# Design review: a minibinder against a Clostridium head fiber protein

The target was a head fiber protein from Clostridium, and the sequence used may represent only one domain of it.

Target sequence: MLKSNESITITGESKIGDKVVVSMVASITTDGGNYPNSSNTVLDKELYAANIEACQADIAAFNTKVFEKQKQILGGTK

Starting binder, 70 residues: SLQVFNFNLNGKVDLQKVQKAAADVVAKKKGSKPDQIQVNFTFGDQDQDQDGETEEQQIARVADTIDKAL

This is the structural model for those sequences.
């Protein structure tokens, strides 16, 4: 029987103007059944705090994308 | 300068909730060093004796850890 592993890395950025304020990386594996690993980096605390609602909306949208992908991978394992 | 936090959470923690809690704490610390904050979440059920923490307790632990460090 073939055993194989796959992983997917998803990246995102929250920008205010031309500056990247939050850098986001998530990693999904198909063989371990774990939830995604996540790394969010606030690159500019001042811009982040001043634009918290926009940055949080971008983070939420990124997380939704990651969860949708995870569901596709895990739900389609037939 | 950059400060890195690494958290191991079980798979019952909602990523959006824990990221929001961390984000709120980072925003409250805007006037302090370090200037850049990286927060890593690893989700897994690898430790057998972690069954004592609820989702809310894990989220609170994340927020408290960041708050005390910053």
């Amino acid at each position: 029987m073939l055993k194989s592993n796959e992983s997917i890395t998803i990246t995102g950025e929250s920008k205010i103007g031309d500056k990247v304020v939050v850098s986001m990386v998530a990693s999904i594996t198909t063989d371990g059944g774990n939830y995604p690993n996540s790394s969010n980096t606030v690159l500019d605390k001042e811009l982040y705090a001043a634009n918290i609602e926009a940055c949080q909306a971008d983070i939420a949208a990124f997380n939704t994308k990651v969860f949708e992908k995870q569901k596709q991978i895990l739900g389609g394992t037939k | 300068s950059l400060q890195v936090f690494n958290f191991n959470l079980n798979g019952k923690v909602d990523l959006q909730k824990v990221q929001k809690a961390a984000a709120d704490v980072v925003a409250k610390k805007k006037g302090s060093k370090p200037d850049q904050i990286q927060v890593n979440f690893t989700f897994g059920d690898q430790d057998q004796d972690q069954d004592g923490e609820t989702e809310e307790q894990q989220i609170a632990r994340v927020a408290d850890t960041i708050d005390k460090a910053l």

The site comprised a target strand from Asn37 to Val42, its flanking loops, and a helical surface from Lys45 to Thr64. The binder paired its second strand with that strand and laid its first helix against the helical surface. All structures and binding outcomes described here were computed, and none came from an assay. Each design was made from the incumbent, the best design up to that point, and compared with it.

## The first helix and the start of the paired strand

When Q16S and I37T were put into the binder, predicted affinity held about level. Binder Ser16 lost the glutamine's hydrogen bonds to target Ala60 and Thr64. Binder Thr37 kept its backbone pairing with target Val42 but no longer rested against target Lys45. Neither change was kept.

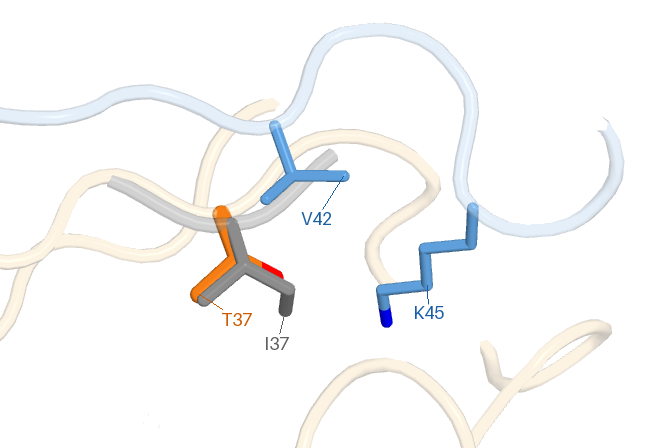
I37T beside target Val42 and Lys45, with the old side chain in gray, the new one in orange and target residues in blue. Here and below, any dashes link polar atoms that lie close in one sampled model; some don't hold up in repeat predictions, and the text doesn't count them.

For Q16H, A27M and I37L together, the prediction was impaired binding. Binder His16 lay against target Ala60 without the former hydrogen bonds, while Leu37 kept the isoleucine's contacts. In the binder helix, Met27 touched target Ala49 and Ile52, where alanine had touched Tyr48 and Ile52. Crowding at position 27 may have contributed, but no change was isolated, and the starting design stayed.

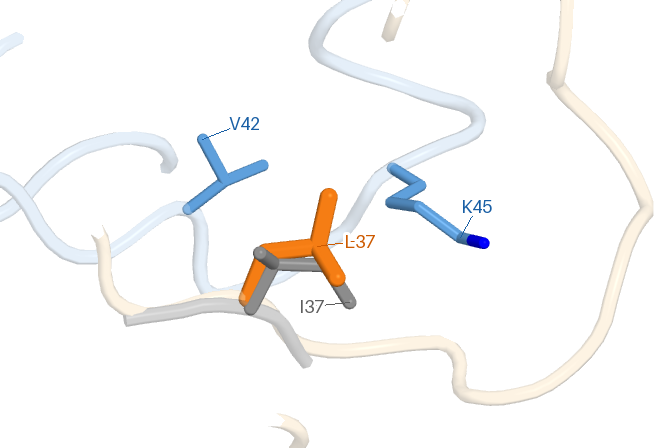
I37L with target Val42 and Lys45.

Judged against the incumbent, Q19T with I37V conferred improved predicted binding. Binder Gln19 had hydrogen-bonded to target Ser38, Asn40 and Asn63, whereas threonine only grazed that area. Binder Val37 preserved the contacts with target Val42 and Lys45. A long polar side chain can cost more to desolvate and order than its hydrogen bonds repay, although either change could have supplied the gain. Both were carried forward.

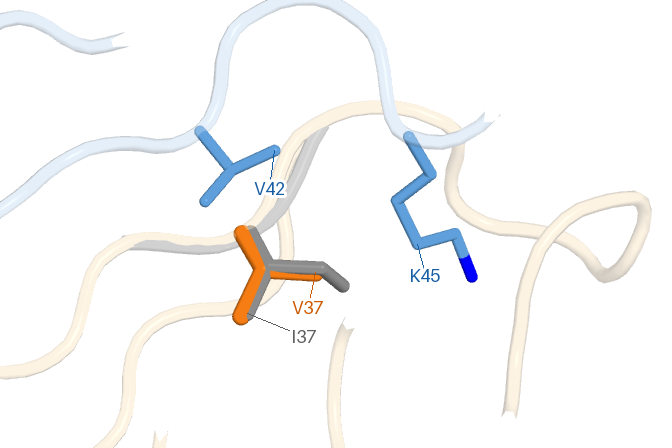
I37V with target Val42 and Lys45.

## The loop after the strand and the middle of the helix

Benchmarked against the new incumbent, the D45N design ranked about equally for predicted binding. Binder Asp45 had made a backbone hydrogen bond with target Asn34, while asparagine merely brushed target Tyr35. That loop bond seemed dispensable, and the change was not retained.

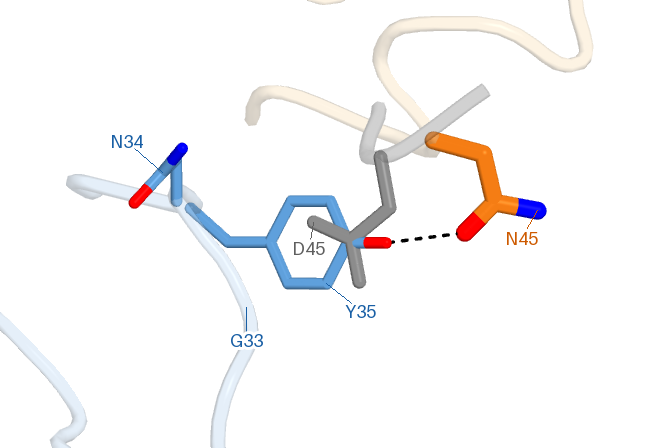
D45N near target Gly33, Asn34 and Tyr35.

The affinity prediction for A23M was an improvement over the incumbent. Binder Ala23 had offered only a backbone hydrogen bond to target Tyr48. Methionine kept it and extended across target Asn40, Val42, Tyr48 and Ile59. Its flexible, nonpolar side chain probably filled space between the target's strand and helices that alanine could not reach. Binder Lys20 also gained a hydrogen bond to target Gln56, and this design became the incumbent.

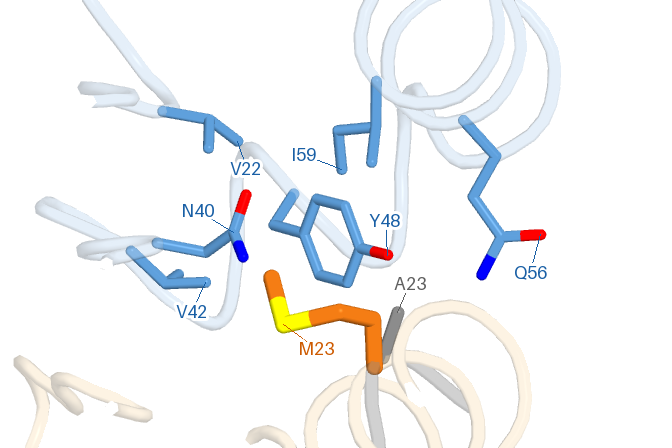
A23M among target Val22, Asn40, Val42, Tyr48, Gln56 and Ile59.

With V26M and A27W in the binder helix, predicted affinity fell. Binder Met26 stayed on target Val42 but lost Lys45, and binder Trp27 reached only the residues alanine already touched, target Tyr48, Ala49 and Ile52. The backbone bond between binder Asp35 and target Lys45 also disappeared. The added bulk may have disturbed a close fit, and both changes were dropped.

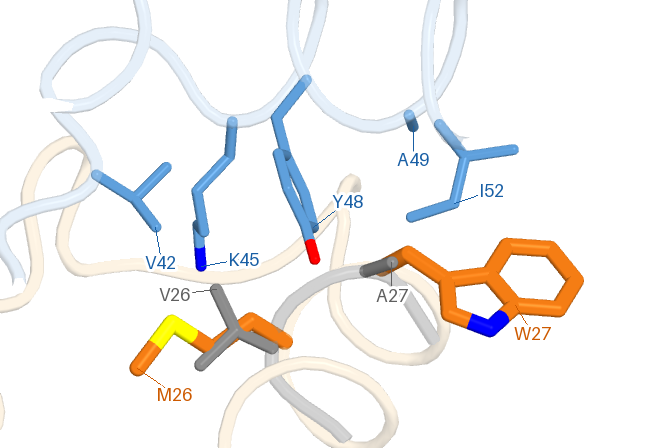
V26M and A27W with target Val42, Lys45, Tyr48, Ala49 and Ile52.

The calculation for T19S and G44Q returned essentially unaltered binding. Serine gave up the hydrogen bond that binder Thr19 made to target Asn63 in the incumbent, while binder Gln16 gained one to the same residue, perhaps compensating. Gln44 in the binder loop found no lasting partner. The incumbent stood.

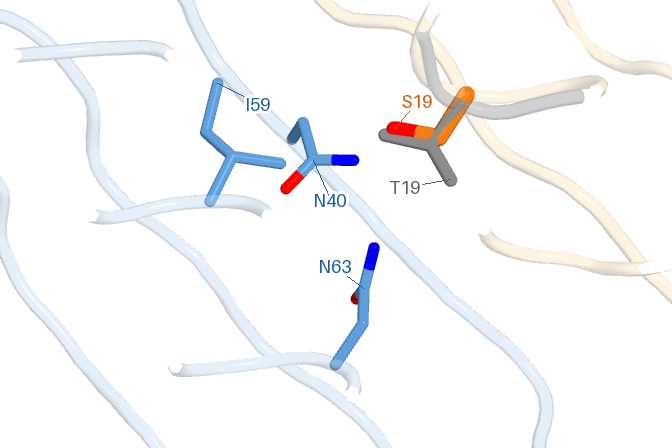
T19S with target Asn40, Ile59 and Asn63.

## The paired strand and its surroundings

Relative to the incumbent, V39L conferred no appreciable change in predicted binding. Binder Leu39 made the same backbone pairing with target Asn40 as valine, and its larger side chain added no contact. Valine was retained.

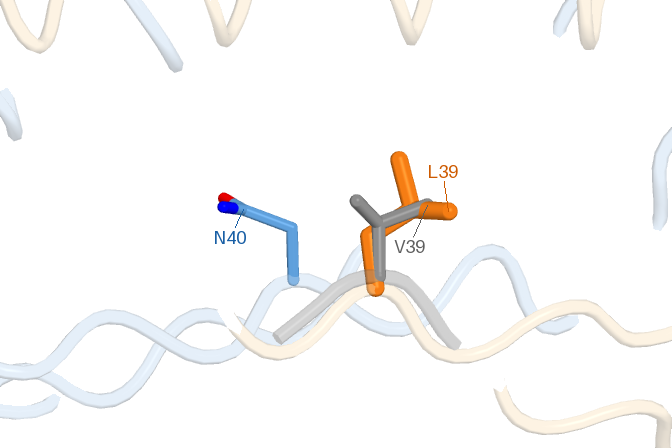
V39L opposite target Asn40.

Set against the incumbent, the V37H design ranked lower for predicted binding. Binder His37 kept the valine's contacts and even added a hydrogen bond to target Lys45, but binder Asp35 lost its backbone bond to that lysine. A bulky polar ring seemed to suit this spot less well than a compact branched side chain, and it was discarded.

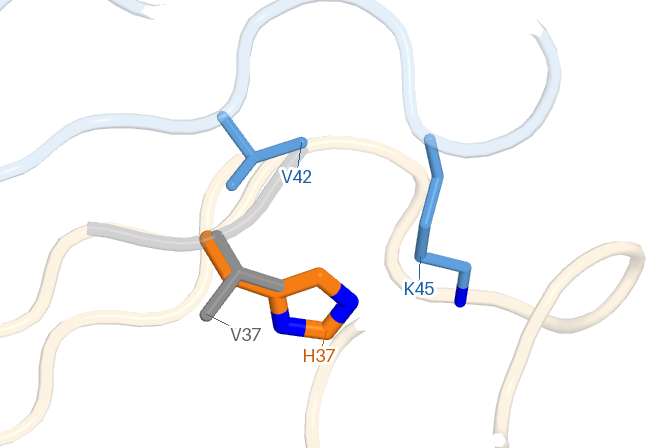
V37H with target Val42 and Lys45.

Computed affinity for Q16T, D35H and F41H showed no real departure from the incumbent. Binder Thr16 lost the hydrogen bonds to target Ala60 and Thr64. Binder His35 and His41 preserved backbone bonds to target Lys45 and Ser38, respectively, although the phenylalanine's packing on Ser38 was gone. Main-chain bonds can survive side-chain replacement, which may explain the tolerance at those two positions. None of the changes was kept.

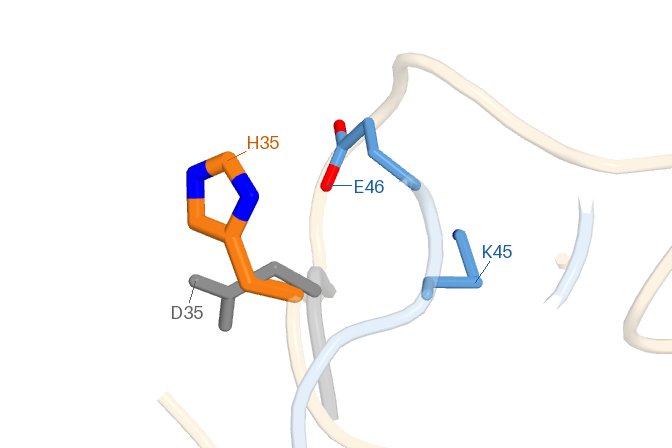
D35H near target Lys45 and Glu46.

## The rim of the interface

When Q3E and G44Q were introduced, modelled affinity stayed about the same. Position 3, in the binder's first strand, had no persistent target contact as either residue, and position 44 gave up only a glancing touch on target Tyr35. The incumbent was unchanged.

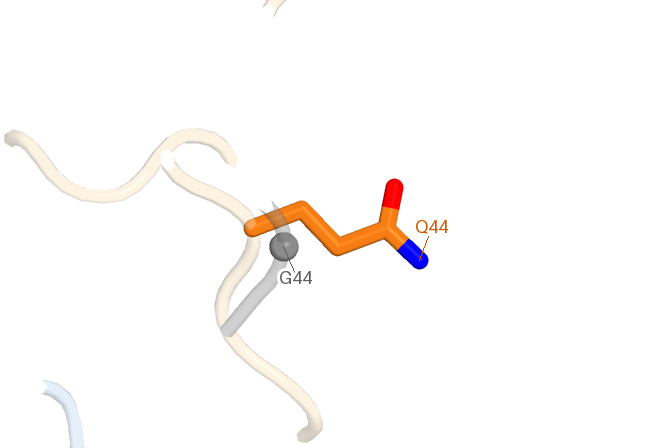
G44Q, with no target residue close enough to be drawn.

The prediction for Q16H with T42M was largely unaltered binding. Binder His16 lay against target Ala60, Asn63 and Thr64 without the glutamine's hydrogen bonds, and binder Met42 settled against target Asn37, which threonine had only skimmed. Neither was adopted. This result suggested that histidine alone was unlikely to explain the earlier decline with A27M and I37L.

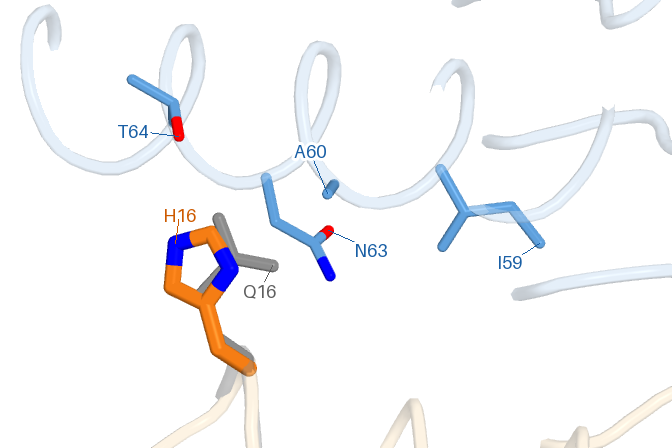
Q16H with target Ile59, Ala60, Asn63 and Thr64.

Compared with the incumbent, Q16Y and K30Y conferred diminished predicted binding. Binder Tyr16 retained only packing on target Ala60. In the binder loop after the helix, Tyr30 spread over target Lys45, Glu46 and Ala49, where lysine had touched only Ala49. Binder Thr19 and Lys20 lost their hydrogen bonds, but they also did so in designs that held level. Either ring may have been too bulky, and both were dropped.

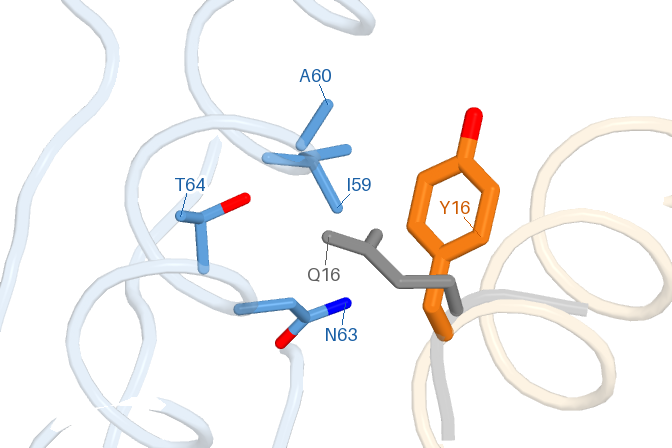
Q16Y with target Ile59, Ala60, Asn63 and Thr64.

Benchmarked against the incumbent, the design with K33E and F43Y ranked about level for predicted binding. Binder residue 33 scarcely reached target Lys45 with either charge, so the glutamate formed no salt bridge. Binder Tyr43 stayed against target Tyr35 but lost Pro36. Neither change was carried forward.

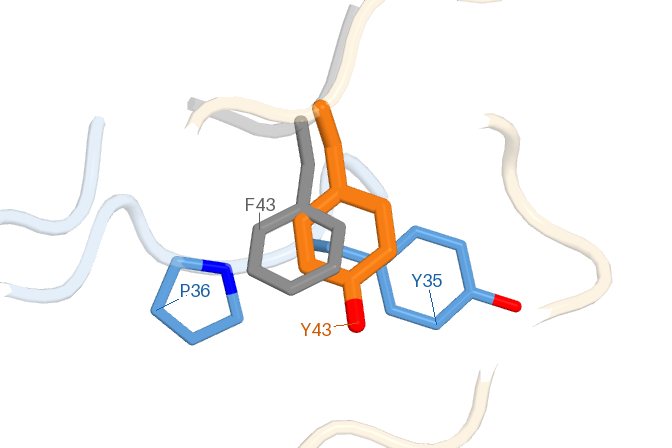
F43Y beside target Tyr35 and Pro36.

The affinity estimate for D45G was much the same as the incumbent's. Glycine removed the packing of binder Asp45 on target Tyr35, again suggesting that this loop position contributed little. Aspartate stayed.

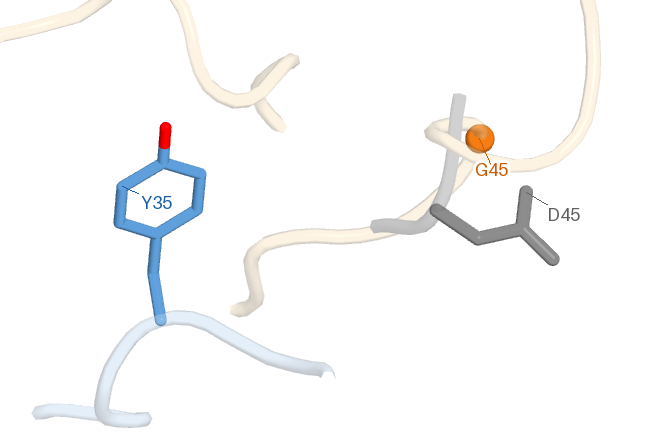
D45G near target Tyr35.

When L2A, K30A and G31D were put into the binder, predicted affinity rose. Binder Ala30 rested on target Lys45, whereas lysine had rested on target Ala49. Binder Asp31 lost the glycine's faint contact with target Glu46, and binder position 2 had no stable contact before or after. Removing a positive charge and adding a negative one near target Lys45 might have helped, but the contacts did not clearly explain the gain, and no change was tested alone. All three were kept.

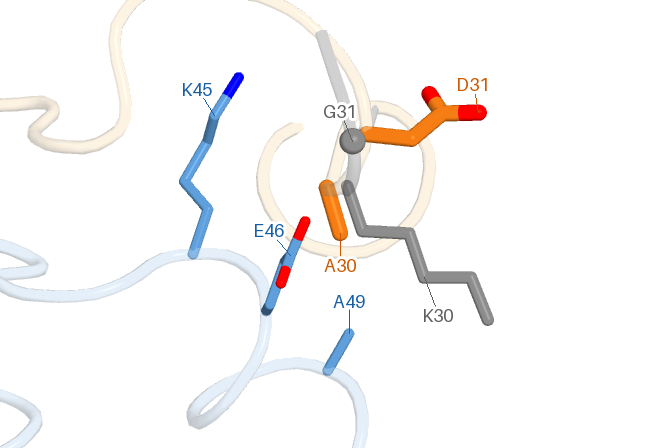
K30A and G31D with target Lys45, Glu46 and Ala49.

## The interface as a whole

That last design was the best overall, combining L2A, Q19T, A23M, K30A, G31D and I37V. It ranked far above the start for predicted binding, and its interface was modelled with confidence.

Final binder: SAQVFNFNLNGKVDLQKVTKAAMDVVAKKADSKPDQVQVNFTFGDQDQDQDGETEEQQIARVADTIDKAL

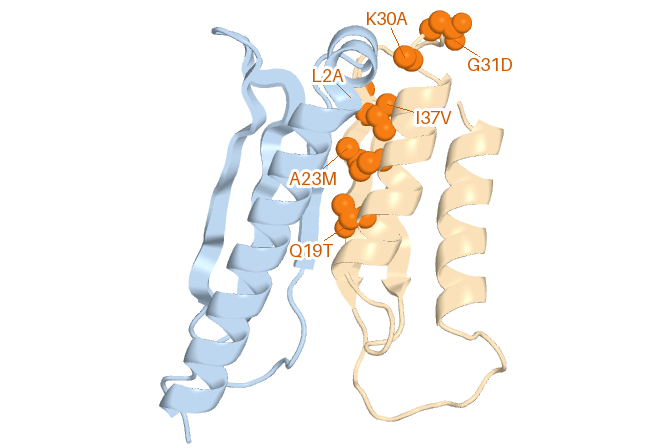
The final complex, with the target in pale blue, the binder in pale orange and side chains that differ from the start as orange spheres.

The predictions favored a binder that paired its backbone at positions 37, 39 and 41 with target Val42, Asn40 and Ser38, and wrapped the preceding loop around target Lys45. The clearest side-chain preference was for methionine over alanine at binder position 23, where a long nonpolar group reached target Val42, Tyr48 and Ile59. Around it, the favored binder residues were compact: threonine or serine at 19, valine at 26 and 37, and alanine at 27 and 30. Most of those preferences rested on combined changes.

The predictions argued against histidine at binder position 37 and, less certainly, against large side chains at 26 and 27 or tyrosine at 16 and 30. Designs with serine or threonine at 16, or with changes from 42 to 45, held level. Overall, the predictions favored filling the space between the target's strand and helices and keeping the neighboring side chains small, while extra side-chain hydrogen bonds were no reliable guide to a better design.